Mutating a minibinder against a SiaC family protein

The target is a SiaC family regulatory phosphoprotein domain-containing protein from Bacteroidota.

Target sequence: MRHLQISGTQYSPNVDFDPEARVLSLSGISRPENTIEFYEPVLAWLEEFLDSEKQRPAGGKPVQLDINMDYINSISVKYIMGIILKCQQELKSHNGLSVNWYYVEGDEEGRAWGEDMEAIAGIDFNLIEKTA

Starting binder: REEELMEKIREKMVEAFFSDDPEEKMQDLANFIRTNADPGDPDTNRYIPLFFFLHFILLGDDEEALEEFARLFARFLR

The two are predicted to dock like this:
């Protein structure tokens, strides 16, 4: 399965989904002009990856999902939440999911989004404070 | 019993998130909370902010929806 790499811009996030390392990373800024168009190939790749992950032997390490965003507009929050929930729902009875949610020091909204998504996903995130 | 209710609420949130009809599913969730949660239970306060967050993500910032949400909270929290 190919490594999904999309370079970030001032409008769209950096995507680095490594199927060999089993580390899925989003970072930077998400306010794409067409949010559906940007995330559609990411979600299609994710579906294929999760199908493969469900075939892995039990007892392995969880998939690591890093959400390291500097800015997320309201529409993008839905897509990021969709990625998290899809991973958790499909991996929870397999090797599992580990989420690192980064938020900028002093950004109470960014932290609150992580806490809310954690509660809905039904797993504990690693909520990681970062300096600006 | 509490863990069972929390898990059912969480499952309904996920169901609503992936639904083709999120408005219907959010109404189902509100009815489930109203019917099954104890208004005097401190854990009830955990569900209301999450309901609000999910409703905003799925259905946006609609004045009519905000009024329904405010009525739901007022009745539930009294």

All structures and binding outcomes here are computer predictions, not measurements.

1. Are F56W and I57V worth making in the binder? In its third helix, Phe56 touches target Ser74, and Ile57 touches target Val77 and Lys78. Result: Probably, yes. A gain in binding is predicted, and this becomes the best design so far. Trp56 reaches target Ser74, Val77 and Trp113, while Val57 meets target Lys78 and Met81. The broader ring may cover more nonpolar surface, though either mutation could be responsible.

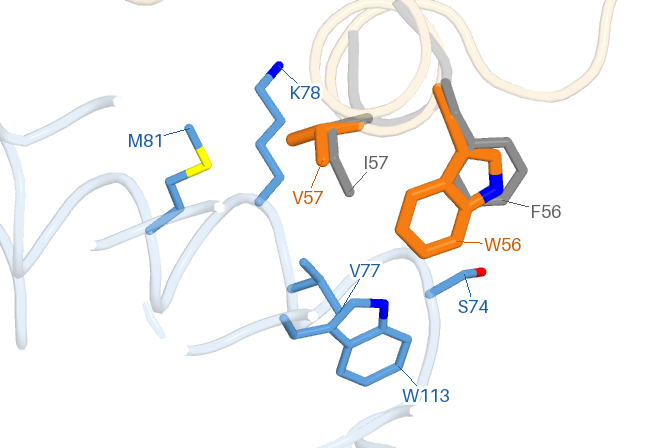
F56W and I57V near target Ser74, Val77, Lys78, Met81 and Trp113, with old side chains gray, new ones orange and target residues blue. These views use one predicted model apiece and draw its polar contacts as dashes; the text counts only contacts that most of the models share.

2. Could W56G and G60P boost predicted binding? Binder Trp56 lies against target Ser74, Val77 and Trp113, while Gly60, in a loop, has no lasting contact. Result: No, binding likely falls sharply. No reliable complex emerges. Glycine removes the ring and may loosen the helix, and proline may strain the loop.

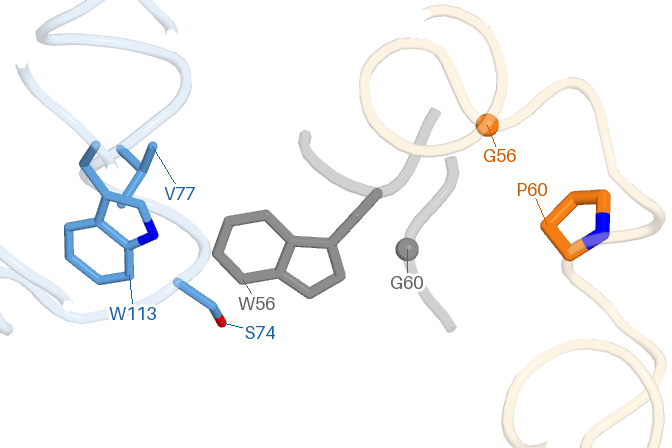
W56G and G60P overlaid on the earlier pose, near target Ser74, Val77 and Trp113.

3. Would F18L, F53V and L58M help or hurt? Phe18, in the binder's first helix, touches target Leu85 and Lys86. In its third, Phe53 nestles among target Met81, Trp113, Asp116, Met117 and Ile120, and Leu58 grazes target Lys78. Result: They are predicted to hurt badly. The binder's placement becomes uncertain, perhaps because smaller side chains cannot fill the space of the two rings.

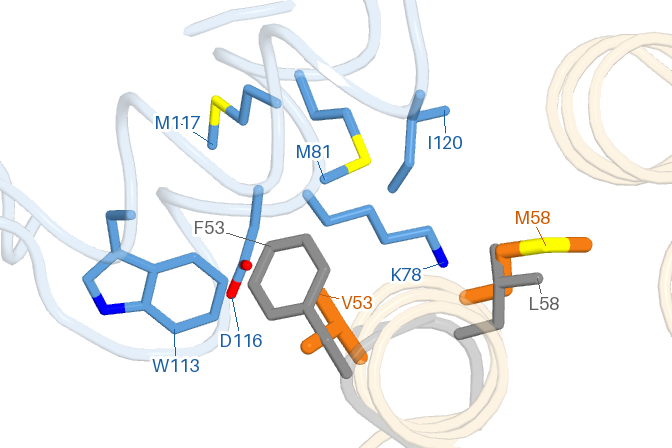
F53V and L58M near target Lys78, Met81, Trp113, Met117 and Ile120.

4. Do V14T and F18I make a weaker binder in the prediction? In the first helix, Val14 brushes target Gln89 and Ile120, and Phe18 rests on target Leu85 and Lys86. Result: Yes, a much weaker one is expected. No dependable binding position appears. Both new residues branch near the backbone, which can disfavor a helix, and isoleucine lacks the flat ring.

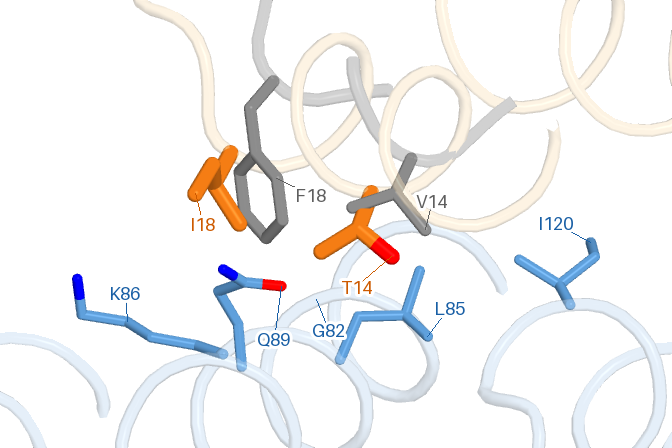
V14T and F18I near target Leu85, Lys86, Gln89 and Ile120.

5. What's the verdict on F17L with F53W? Binder Phe17 covers Lys78, Met81, Gly82 and Leu85 on a target helix, and binder Phe53 occupies the patch around target Met81 and Met117. Result: Unfavorable, with far weaker binding predicted. The complex is left uncertain. Leucine may underfill one site while tryptophan crowds the other.

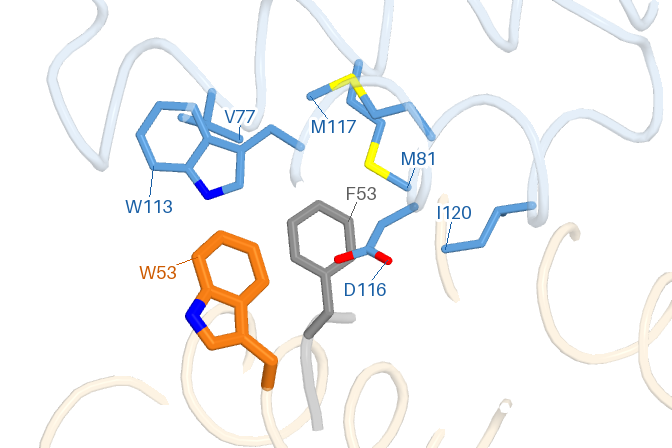
F53W overlaid on the earlier pose, near target Met81, Trp113, Met117 and Ile120.

6. Do M13V and L50Y improve predicted affinity? Met13, in the binder's first helix, touches target Ile120, and Leu50, in its third, touches target Asp116, Ala119 and Ile120. Result: No, computed affinity drops steeply. No convincing arrangement is found. A shorter side chain on one side and a bulkier one on the other may spoil the fit around target Ile120.

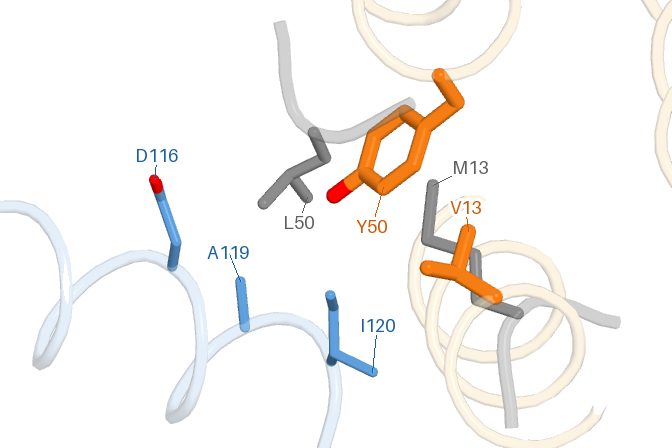
M13V and L50Y overlaid on the earlier pose, near target Asp116, Ala119 and Ile120.

7. Is it worth trying F17R with L58I? Binder Phe17 spans target Lys78 to Leu85, and binder Leu58 only skims target Lys78. Result: Probably not; binding is predicted to fall a long way. The binder cannot be placed reliably. Arginine would bring positive charge onto a largely nonpolar patch beside target Lys78, a plausible cause.

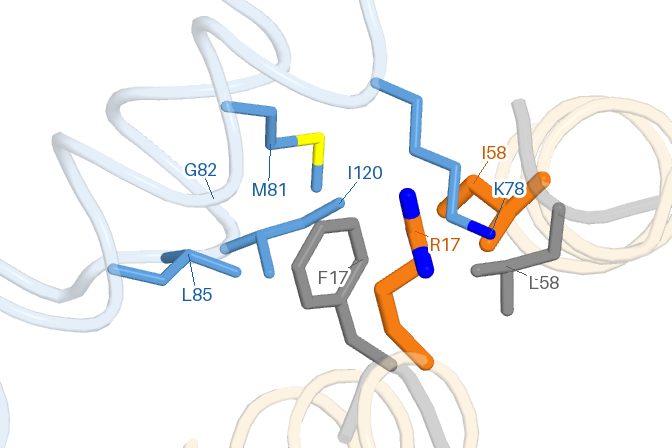
F17R and L58I overlaid on the earlier pose, near target Lys78, Met81, Gly82 and Leu85.

8. Could R10I, F17D and F18E strengthen predicted binding? Arg10, in the binder's first helix, hydrogen-bonds to the backbone of target Ile120 and Ala121, despite the like charge of target Lys92 nearby. Binder Phe17 and Phe18 flank target Leu85. Result: No, they likely weaken it greatly. No credible complex forms. Acids might seem suited to target Lys78 and Lys86, but any attraction probably cannot replace the lost rings and hydrogen bonds.

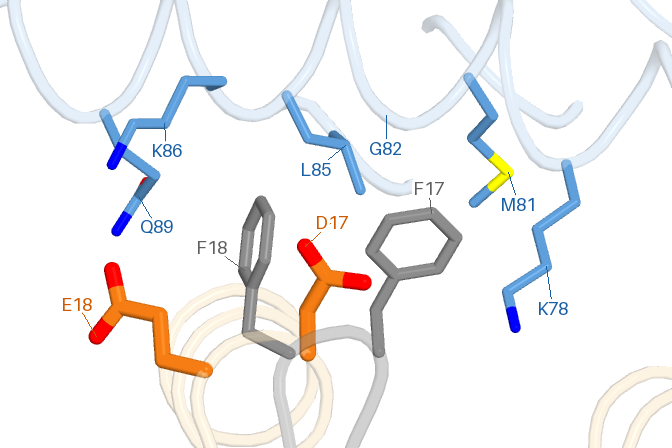
F17D and F18E overlaid on the earlier pose, near target Lys78, Met81, Leu85 and Lys86.

9. Would F17D and W56Y help or hurt the interaction? Binder Phe17 lies over target Met81 and Gly82, and binder Trp56 meets target Ser74, Val77 and Trp113. Result: Hurt, and heavily, by prediction. The binding position is unresolved. Burying aspartate is the likelier problem, since the starting binder manages with a smaller ring at position 56.

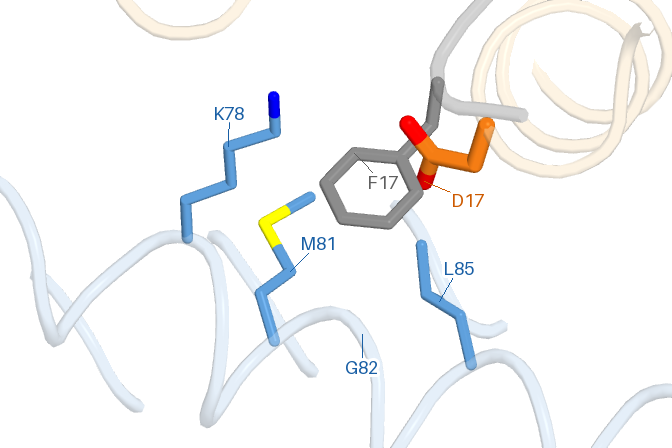
F17D overlaid on the earlier pose, near target Lys78, Met81, Gly82 and Leu85.

10. Do R10H and F17Y weaken predicted binding? Binder Arg10 hydrogen-bonds to the backbone of target Ile120 and Ala121, and binder Phe17 covers target Lys78, Met81, Gly82 and Leu85. Result: Yes, much weaker binding is expected. Yet Tyr17 keeps those neighbors and adds hydrogen bonds to the backbone of target Lys78 and Gly82. His10 bonds to the backbone of target Ala119 and Ile120, and binder Leu54 reaches target Ile120. These contacts do not explain the drop.

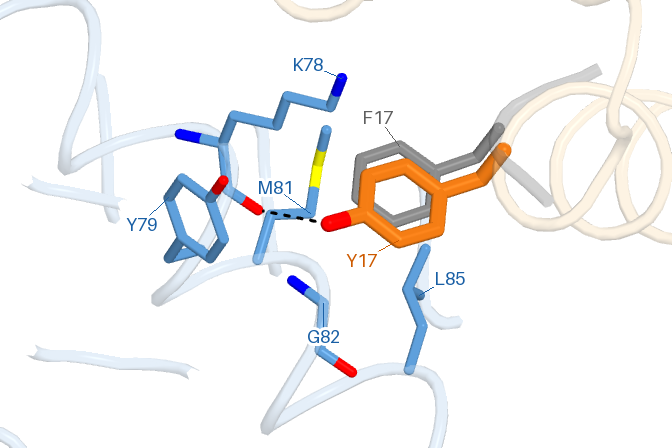
F17Y near target Lys78, Met81, Gly82 and Leu85.

11. What's the verdict on R1S with F69Y? Neither Arg1, at the binder's tip, nor Phe69, in its fourth helix, steadily touches the target. Result: Favorable: predicted binding improves, and both mutations join the best design so far. The new residues also stay clear of the target, so contacts offer no explanation.

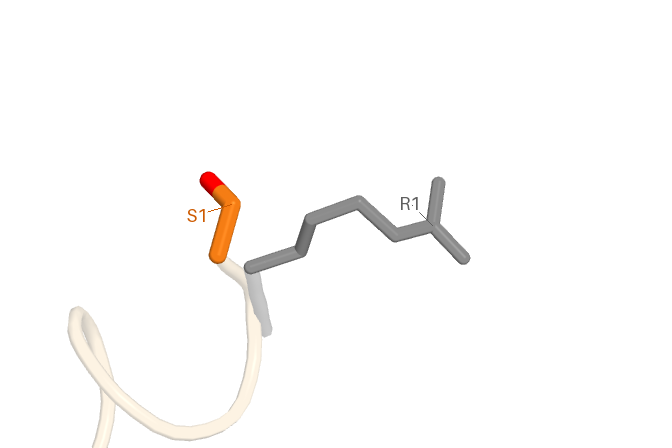
R1S, with no target residue close enough to draw.

12. Do R10Y, F17M and F53R raise predicted affinity? Binder Arg10 bonds to the target backbone at Ile120 and Ala121, while binder Phe17 and Phe53 both touch target Met81. Result: No, modelled affinity falls sharply. No trustworthy complex appears. Arginine among the nonpolar neighbors of position 53 may be especially costly, though the other mutations could contribute.

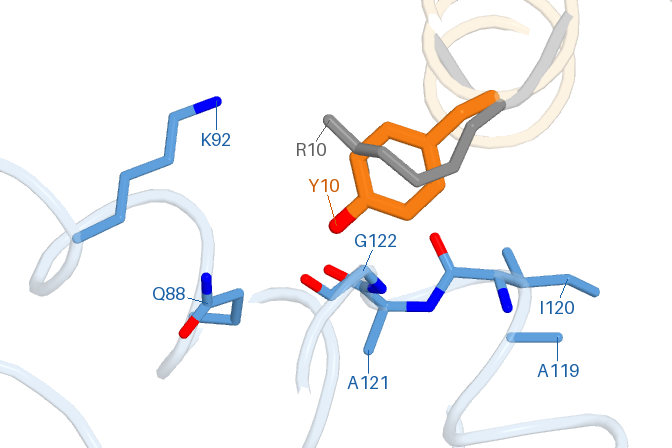
R10Y overlaid on the earlier pose, near target Lys92, Ile120, Ala121 and Gly122.

13. Are R71K and R78Q worthwhile? Arg71, in the binder's fourth helix, and Arg78, at its end, make no lasting target contact. Result: Not for binding; essentially no change is expected, and neither is kept. Both replacements remain polar and off the interface, which probably explains the small effect.

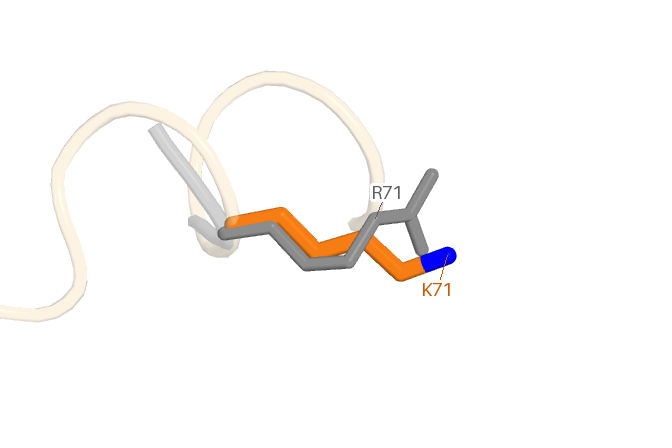
R71K, with no target residue near enough to show.

14. Could F17D, F18Y and F53N boost predicted binding? Binder Phe17 and Phe18 share target Leu85, and binder Phe53 sits against target Met81, Trp113, Met117 and Ile120. Result: No, binding likely drops a great deal. The binder finds no reliable position. Small polar residues at 17 and 53 would leave nonpolar target surface poorly covered.

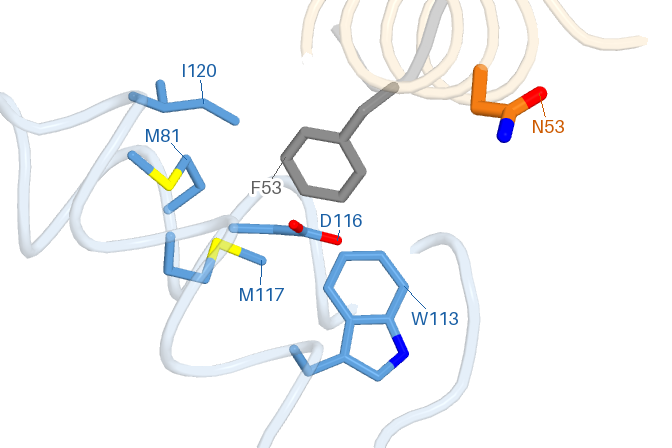
F53N near target Met81, Trp113, Asp116, Met117 and Ile120.

15. Would R10I and L50Y help or hurt? Binder Arg10 bonds to the backbone of target Ile120 and Ala121, and binder Leu50 touches target Asp116, Ala119 and Ile120. Result: They are expected to hurt considerably. Ile10 loses the hydrogen bonds and only grazes target Ala119, Ile120 and Gly122. Tyr50 keeps target Asp116 and Ala119 but loses Ile120. A looser hold around that isoleucine is a likely reason.

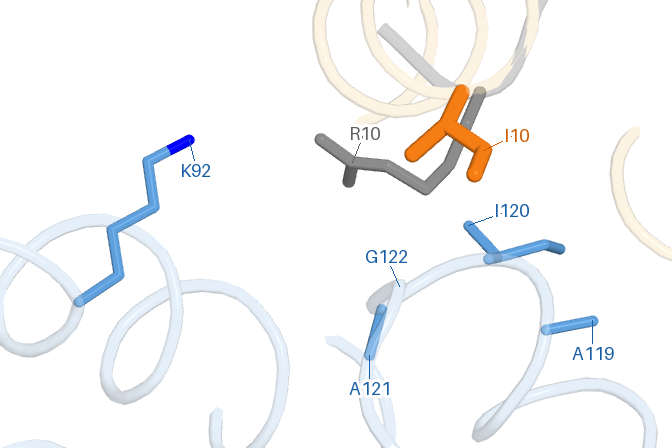
R10I near target Lys92, Ala119, Ile120, Ala121 and Gly122.

16. Do F17L, F18L and F53Y lower predicted binding? Binder Phe17 and Phe18 cover the target helix from Lys78 to Lys86, and binder Phe53 adjoins target Trp113 and Met117. Result: Yes, a far weaker binder is predicted. Its placement is uncertain. The leucines stay nonpolar, so shape may matter too, and tyrosine's hydroxyl may fit poorly.

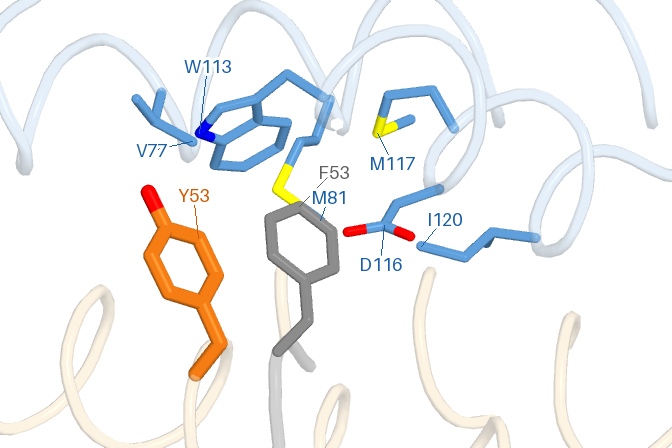
F53Y near target Met81, Trp113, Asp116, Met117 and Ile120.

17. What's the verdict on F18E with F53V? Binder Phe18 touches target Leu85 and Lys86, and binder Phe53 fills the space between target Met81 and Ile120. Result: Unfavorable, with a large loss of binding predicted. No dependable complex results. A possible salt bridge to target Lys86 seems too little to offset removing both rings.

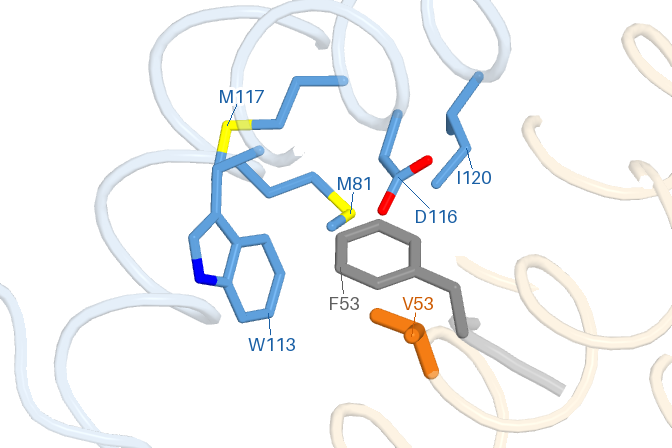
F53V near target Met81, Trp113, Asp116, Met117 and Ile120.

18. Do N45K, P49S and R75P improve predicted affinity? Asn45 and Pro49, in the binder's third helix, and Arg75, in its fourth, have no steady target contact. Result: Yes, computed affinity improves, and all three are kept. The new residues make no steady contact either, but binder Arg46 gains a salt bridge with target Asp116 and a hydrogen bond to the backbone of target Glu115. Binder Val14 also settles against target Gln89. Removing Pro49 may let the helix position Arg46 better, though no variant isolates this.

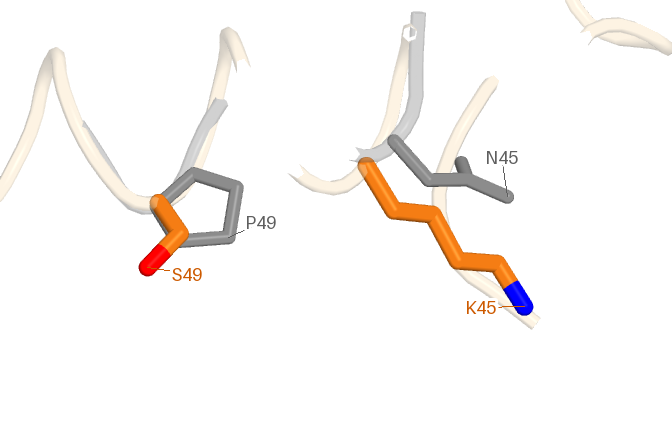
N45K and P49S, with no target residue close enough to draw.

The best design overall is variant 18, carrying R1S, N45K, P49S, F56W, I57V, F69Y and R75P. It is predicted to bind far better than the starting binder, with a confidently modelled interface.

Final binder: SEEELMEKIREKMVEAFFSDDPEEKMQDLANFIRTNADPGDPDTKRYISLFFFLHWVLLGDDEEALEEYARLFAPFLR

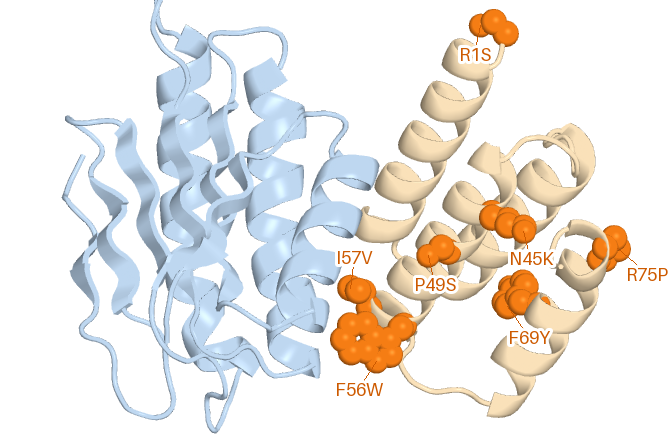
The final complex, with the target pale blue, the binder pale orange and side chains that differ from the start as orange spheres.

What does this target want from a binder? The predictions favor a mostly nonpolar face built on phenylalanines: binder Phe17 over target Met81 and Gly82, Phe18 against target Leu85 and Lys86, and Phe53 among target Met81, Trp113, Met117 and Ile120. They also favor a large ring at binder position 56, reaching target Val77 and Trp113, paired with a small valine at 57. Around target Ile120, they support keeping the binder's long Arg10 and nonpolar Met13 and Leu50. At the edge, binder Arg46 offers a charge partner for target Asp116.

The predictions argue against shrinking the three phenylalanines, giving them charge or even exchanging them for other aromatic residues. Every variant changes several residues at once, so these individual preferences remain inferences. Mutations away from the interface also deserve a look, since some improve predicted binding without touching the target.